Side-chain substitutions in a minibinder against a human LITAF domain-containing protein

The target was a human LITAF domain-containing protein, or possibly one domain of it, with this sequence: MPVQAVCPYCGNRIITVTTFVPGALTWLLCTTLFLFGYVLGCCFLAFCIRSLMDVKHSCPVCQRELFYYHRL

Its binding site combined a largely hydrophobic helical patch, a set of strands offering aromatic side chains and exposed backbone, and both ends of the chain. The binder, 92 residues long, met this surface with its second and third helices, and started as: HFFDFLNSPGFRKLQKKIMKIHLEIILDALEENIEETRNEIADLRAELAEVRRSGGSEMEAEIIESRIRVLEVELPEDEELADFIDFMIDAL

The two are predicted to dock like this:
């Protein structure tokens, strides 16, 4: 979810840009689905669900990473 | 046939047991991360109050508020996911 933040690098009040990154949770759930004989398409769905991914918040002005949220 | 073995009741019971254990490990890790995030929000709010009480810079206060806002937006999604995983474990 984008949030209103102040970038410590450019000093502007901005709304963060979110980038979803496959993390430990994403891979663990994909592995679980694969191990239990579900079709490979179901395993792939773990990478389509953004709630299962880590979130990187970046400044749209300086394009630097402000925050990285680990879901695990 | 090999496919008959894969569909056997014993094999399916074993698969469900292993899946339940695997999901329980994931749920435990997620709940630990949720608690750590709650603790971090509390720590950041205490730090923010100290910065404002001591007359620290407004930019320092806003950076701390920004961090809190990120955590408060993402934490409910983790809590909902944990509830969903717990439901899945109970359904097995």
């Amino acid at each position: 979810m984008p949030v209103q933040a102040v970038c410590p690098y450019c000093g502007n009040r901005i709304i963060t840009v979110t980038t979803f990154v496959p993390g430990a949770l994403t891979w663990l759930l994909c592995t679980t689905l694969f191990l239990f004989g579900y079709v490979l398409g179901c395993c792939f769905l773990a990478f389509c669900i953004r709630s299962l991914m880590d979130v990187k918040h970046s400044c749209p002005v300086c394009q630097r990473e402000l925050f990285y949220y680990h879901r695990l | 046939h090999f496919f008959d073995f894969l569909n056997s009741p014993g094999f399916r019971k074993l698969q469900k047991k292993i899946m339940k254990i695997h999901l329980e490990i994931i749920l435990d890790a997620l709940e630990e991360n949720i608690e750590e995030t709650r603790n971090e929000i509390a720590d950041l709010r205490a730090e923010l109050a100290e910065v404002r009480r001591s007359g620290g810079s407004e930019m320092e206060a806003e950076i701390i508020e920004s961090r809190i806002r990120v955590l408060e937006v993402e934490l409910p999604e983790d809590e909902e996911l944990a509830d969903f995983i717990d439901f899945m474990i109970d359904a097995l």

All structures and effects on binding described here came from computational prediction, not from laboratory measurement.

1. The Gln15 to Arg mutant, built from the starting design, was predicted to bind neither more strongly nor more weakly. Either side chain, projecting from helix 2, only grazed target Phe36, so the added charge apparently had little to act on. The starting sequence remained the working design.

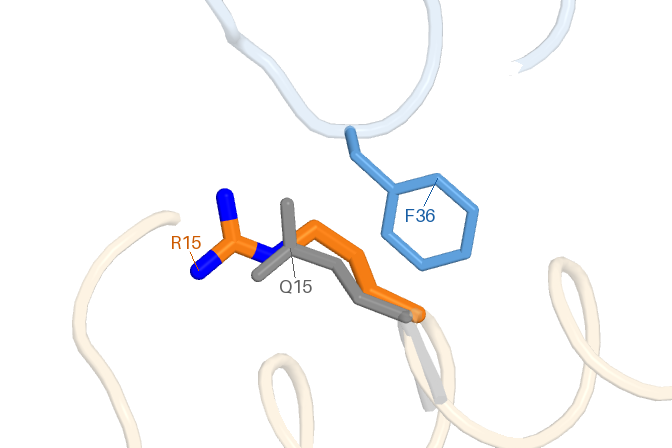
Binder Gln15 to Arg beside target Phe36, with the old side chain in gray, the new one in orange and the target in blue. Each close-up shows one of several predicted models, with close polar atoms joined by dashes; only those that persist from model to model count as bonds in the text.

2. His22 to Asn together with Arg67 to Lys neither helped nor hurt modelled binding, and both were set aside. His22, on helix 2, had rested against target Thr32 and hydrogen-bonded to it, whereas Asn only brushed target Thr32 and Leu35. On helix 3, Lys lay against target Phe67 as Arg had, a conservative exchange.

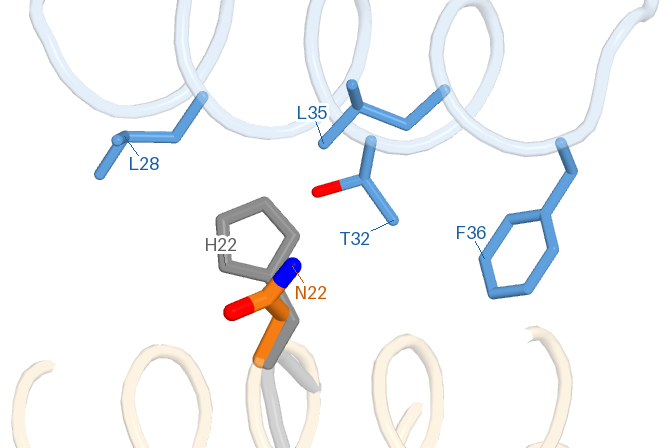
Binder His22 to Asn with target Leu28, Thr32, Leu35 and Phe36.

3. Pairing His22 to Asn with Ala46 to Glu left predicted affinity about level. This time Asn settled against target Phe36, while binder position 46, also on helix 2, made no lasting target contact in either form. Again the hydrogen bond to target Thr32 seemed dispensable. The working design was unchanged.

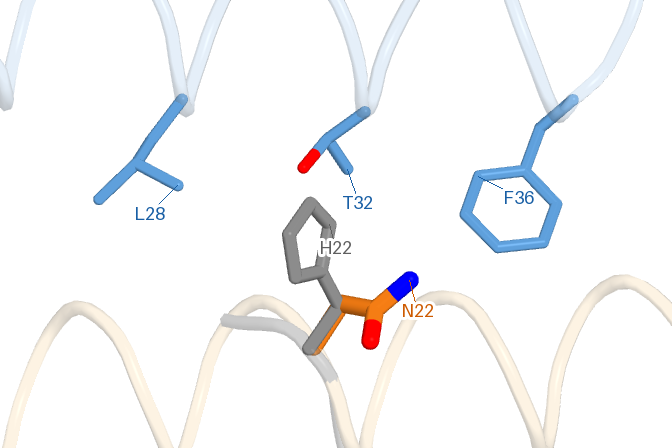
Binder His22 to Asn with target Leu28, Thr32 and Phe36.

4. The mutant carrying Lys16 to Arg and Glu74 to Tyr was predicted to be the stronger binder, and became the working design. On helix 3, Tyr74 preserved the glutamate's hydrogen bonds to the target's Met1 backbone and His57, and its packing against target Val55 and Tyr69. It gave up a salt bridge to target Arg71 but added packing against His57. Position 16, on helix 2, had no persistent target contact before or after. The broader aromatic surface was thus the likelier cause, although neither substitution was tested alone.

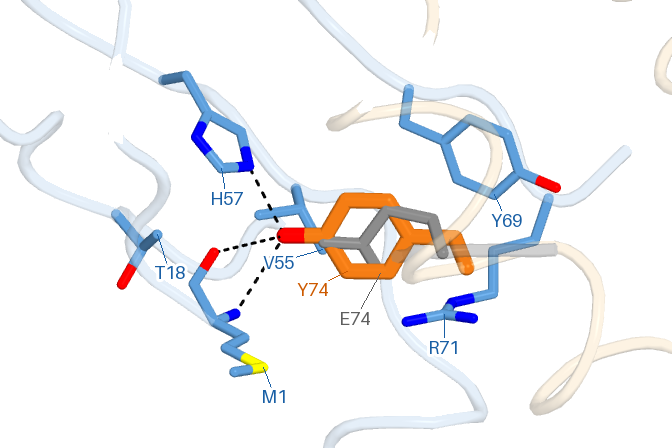
Binder Glu74 to Tyr among target Met1, Val55, His57, Tyr69 and Arg71.

5. Tyr74 to Lys severely hurt predicted binding and was discarded. No reliable bound arrangement emerged, so there were no new contacts to inspect. Presumably a flexible cation could not replace the ring against target Val55, His57 and Tyr69, and it may have been repelled by target Arg71, the original glutamate's partner.

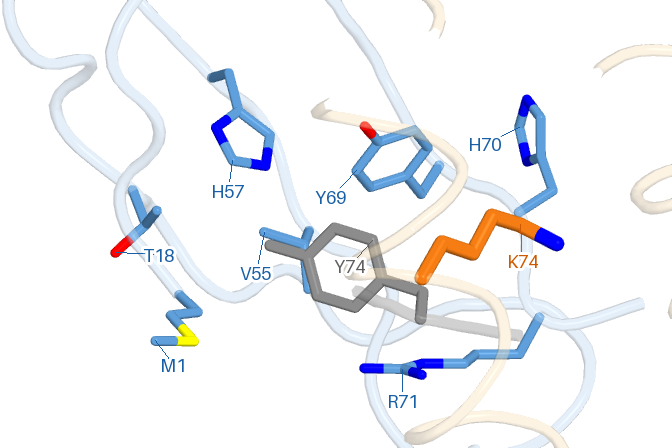
Binder Tyr74 to Lys among target Met1, Val55, His57, Tyr69 and Arg71.

6. Met59 to Phe brought no real change in predicted affinity and was not kept. On helix 3, Met had touched target Val6 and Pro8; Phe held on to Val6 and exchanged Pro8 for target Gly11. This looked like an even trade of nonpolar contact.

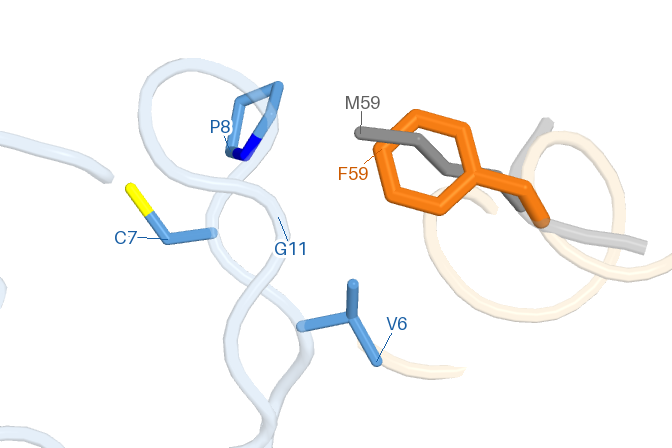
Binder Met59 to Phe near target Val6, Cys7, Pro8 and Gly11.

7. The Thr37 to Asn mutant was modelled as binding more strongly than the working design, and replaced it. Thr, on helix 2, had scarcely reached target Tyr69, whereas Asn formed a hydrogen bond with it. The amide carries its polar atoms farther from the backbone, which probably closed the gap.

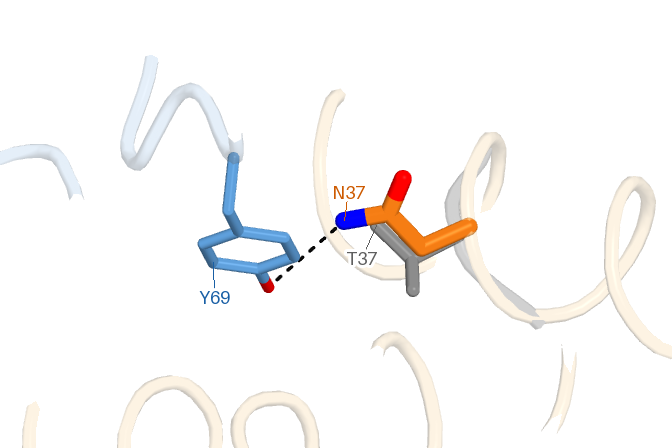
Binder Thr37 to Asn beside target Tyr69.

8. Arg67 to Ala neither improved nor impaired computed binding, so Arg stayed. Even Ala still contacted target Phe67, suggesting that the base of the side chain sufficed here and the charged tip added little.

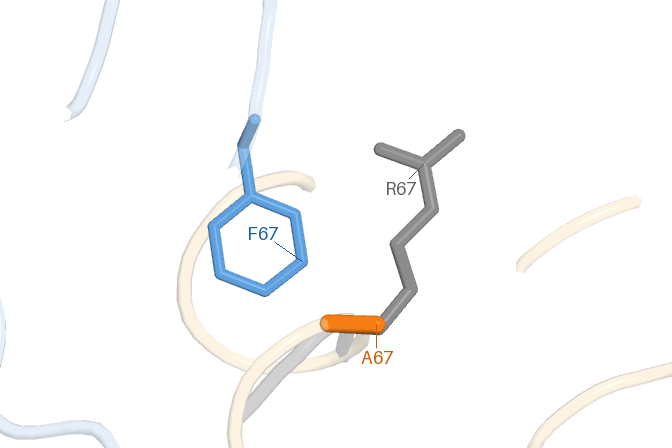
Binder Arg67 to Ala beside target Phe67.

9. Ser66 to Lys caused a large loss of predicted affinity and was rejected. Ser, on helix 3, had sat against Ala5 in a target strand. The mutant could not be placed on the target with confidence, but a plausible reading was that Lys was too long for so close an approach of helix to strand.

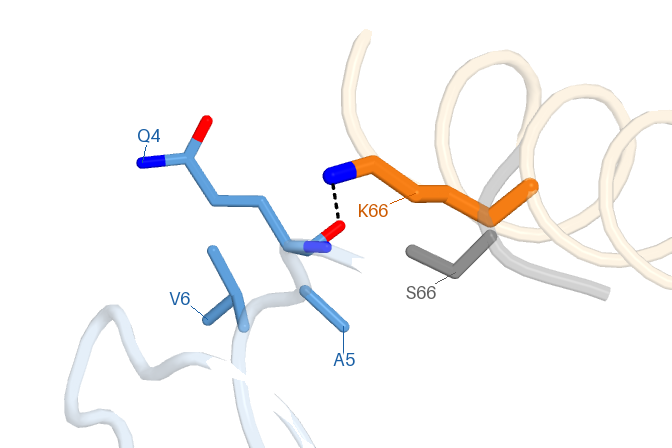
Binder Ser66 to Lys with target Gln4, Ala5 and Val6.

10. The mutant combining His22 to Ile and Val70 to Phe was predicted to be the weaker binder, and was dropped. Ile touched target Thr32 and Phe36 without the histidine's hydrogen bond. On helix 3, Val70 had contacted target Phe67, and Phe also reached target His57, Tyr68 and Tyr69. Meanwhile, binder Ile26 lost its packing against target Leu28, as did binder Leu30 and Asn33 against target Leu72. The larger ring may have levered helix 2 away, though the substitutions' effects could not be separated.

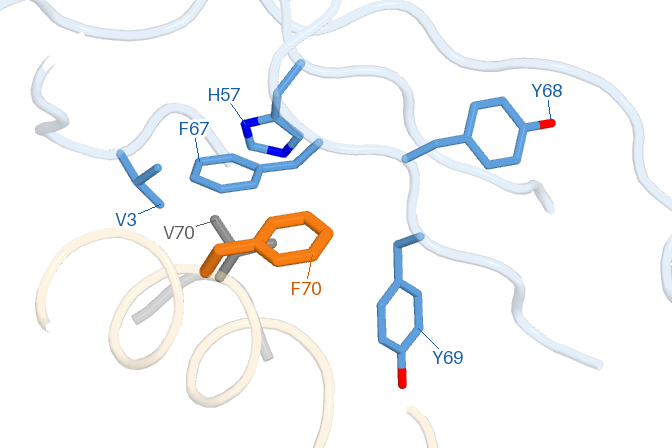
Binder Val70 to Phe among target Val3, His57, Phe67, Tyr68 and Tyr69.

11. Leu30 to Lys helped predicted binding and was carried forward. Like Leu, this helix 2 Lys lay against target Leu72, but it also hydrogen-bonded to the backbone of target Arg71. A hydrocarbon stem ending in an amine can do both jobs, which apparently outweighed the loss of binder Asn33's bond to that same backbone and of binder Ile26's contact with target Leu28.

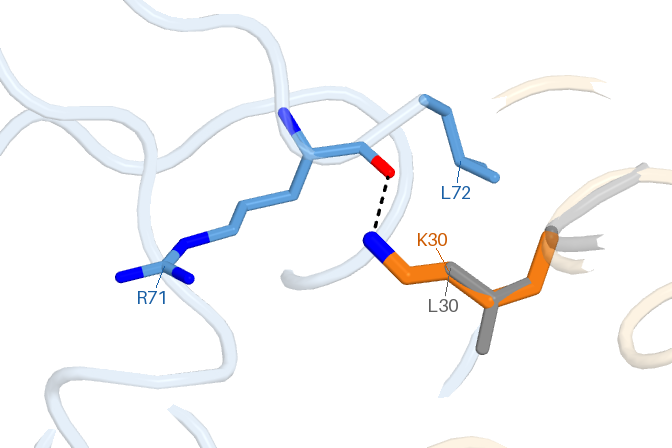
Binder Leu30 to Lys beside target Arg71 and Leu72.

12. Arg69 to Tyr lowered predicted affinity, and the working design kept Arg. On helix 3, Arg had hydrogen-bonded to the backbone of target Gln4, despite lying near the like charge of target Arg13. Tyr leaned on target Val3 instead, and binder Glu62 lost its packing against target Val6. The backbone bond was probably worth more than any relief from repulsion.

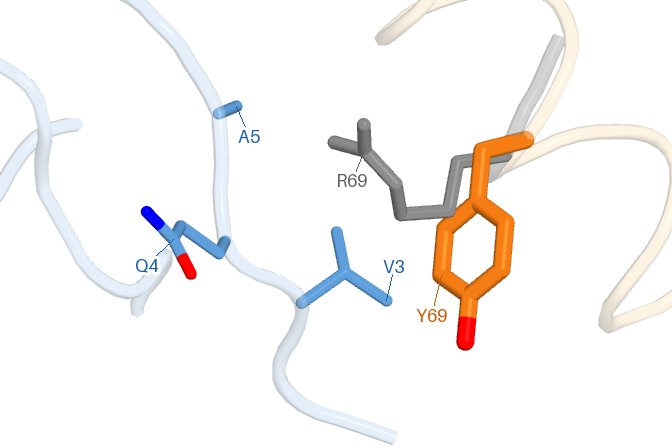
Binder Arg69 to Tyr with target Val3, Gln4 and Ala5.

13. The mutant with Arg67 to Tyr and Asp78 to Tyr was predicted to bind far more weakly, gave no trustworthy complex, and was discarded. In the working design Arg67 only skimmed target Phe67, but Asp78, farther along helix 3, packed against and hydrogen-bonded to target Tyr69 and formed a salt bridge with target Arg71. Disrupting that network seemed the likelier cause, although tolerance of Lys and Ala at binder position 67 did not exclude trouble from a bulky ring there.

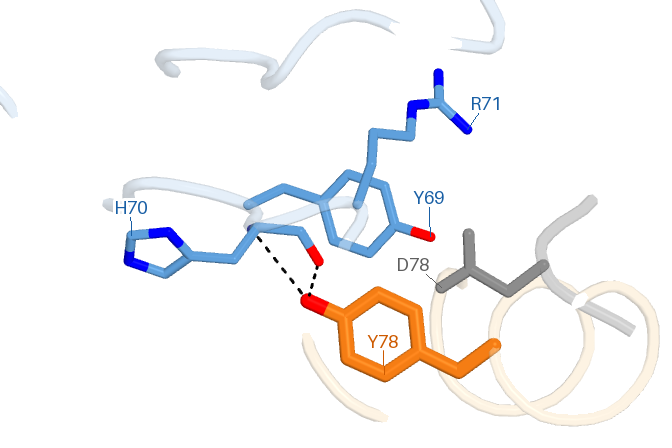
Binder Asp78 to Tyr with target Tyr69, His70 and Arg71.

14. His22 to Thr neither helped nor hurt modelled binding, and His was retained. Thr still touched target Thr32 but made no hydrogen bond to it, supporting the inference from the Asn mutants that this bond mattered little.

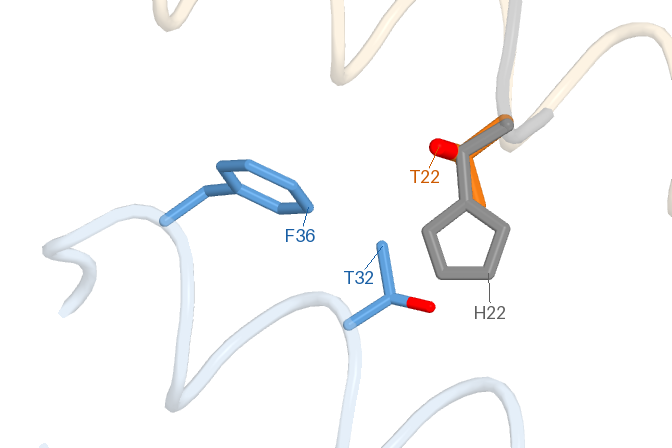
Binder His22 to Thr beside target Thr32 and Phe36.

The best design overall carried Lys16 to Arg, Leu30 to Lys, Thr37 to Asn and Glu74 to Tyr. It was predicted to bind far better than the start, with moderate confidence in the modelled interface. Its sequence was: HFFDFLNSPGFRKLQRKIMKIHLEIILDAKEENIEENRNEIADLRAELAEVRRSGGSEMEAEIIESRIRVLEVYLPEDEELADFIDFMIDAL

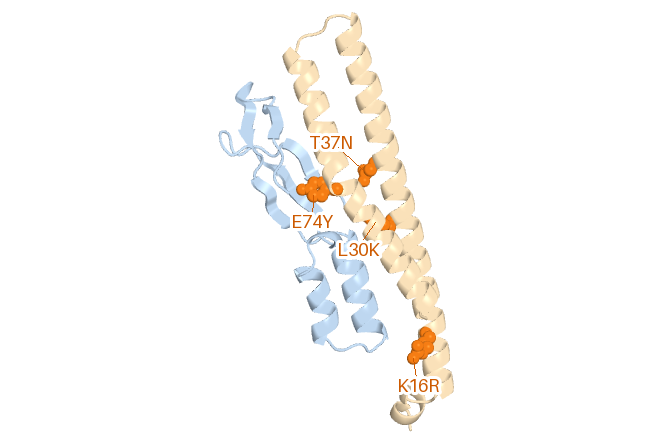
The final complex, with the target in pale blue, the binder in pale orange and side chains that differ from the start as orange spheres.

For this target, the predictions favored a binder with helix 3 fitted closely to the strands. That meant Tyr at binder position 74 against target Val55, His57 and Tyr69, a small residue such as Ser at 66, and Arg at 69 to reach the target's Gln4 backbone. Less certainly, since the evidence came from paired substitutions, they favored a compact Val at 70 and Asp at 78 to engage target Tyr69 and Arg71. On helix 2 they rewarded polar groups with enough reach: Asn at 37 for target Tyr69, and Lys at 30 for the backbone near the target's C terminus.

Binder positions 15, 22, 59 and 67 accepted some changes without predicted benefit. The choices to avoid were Lys at 66 or 74, Tyr at 69, and probably bulky aromatics at 70 or 78.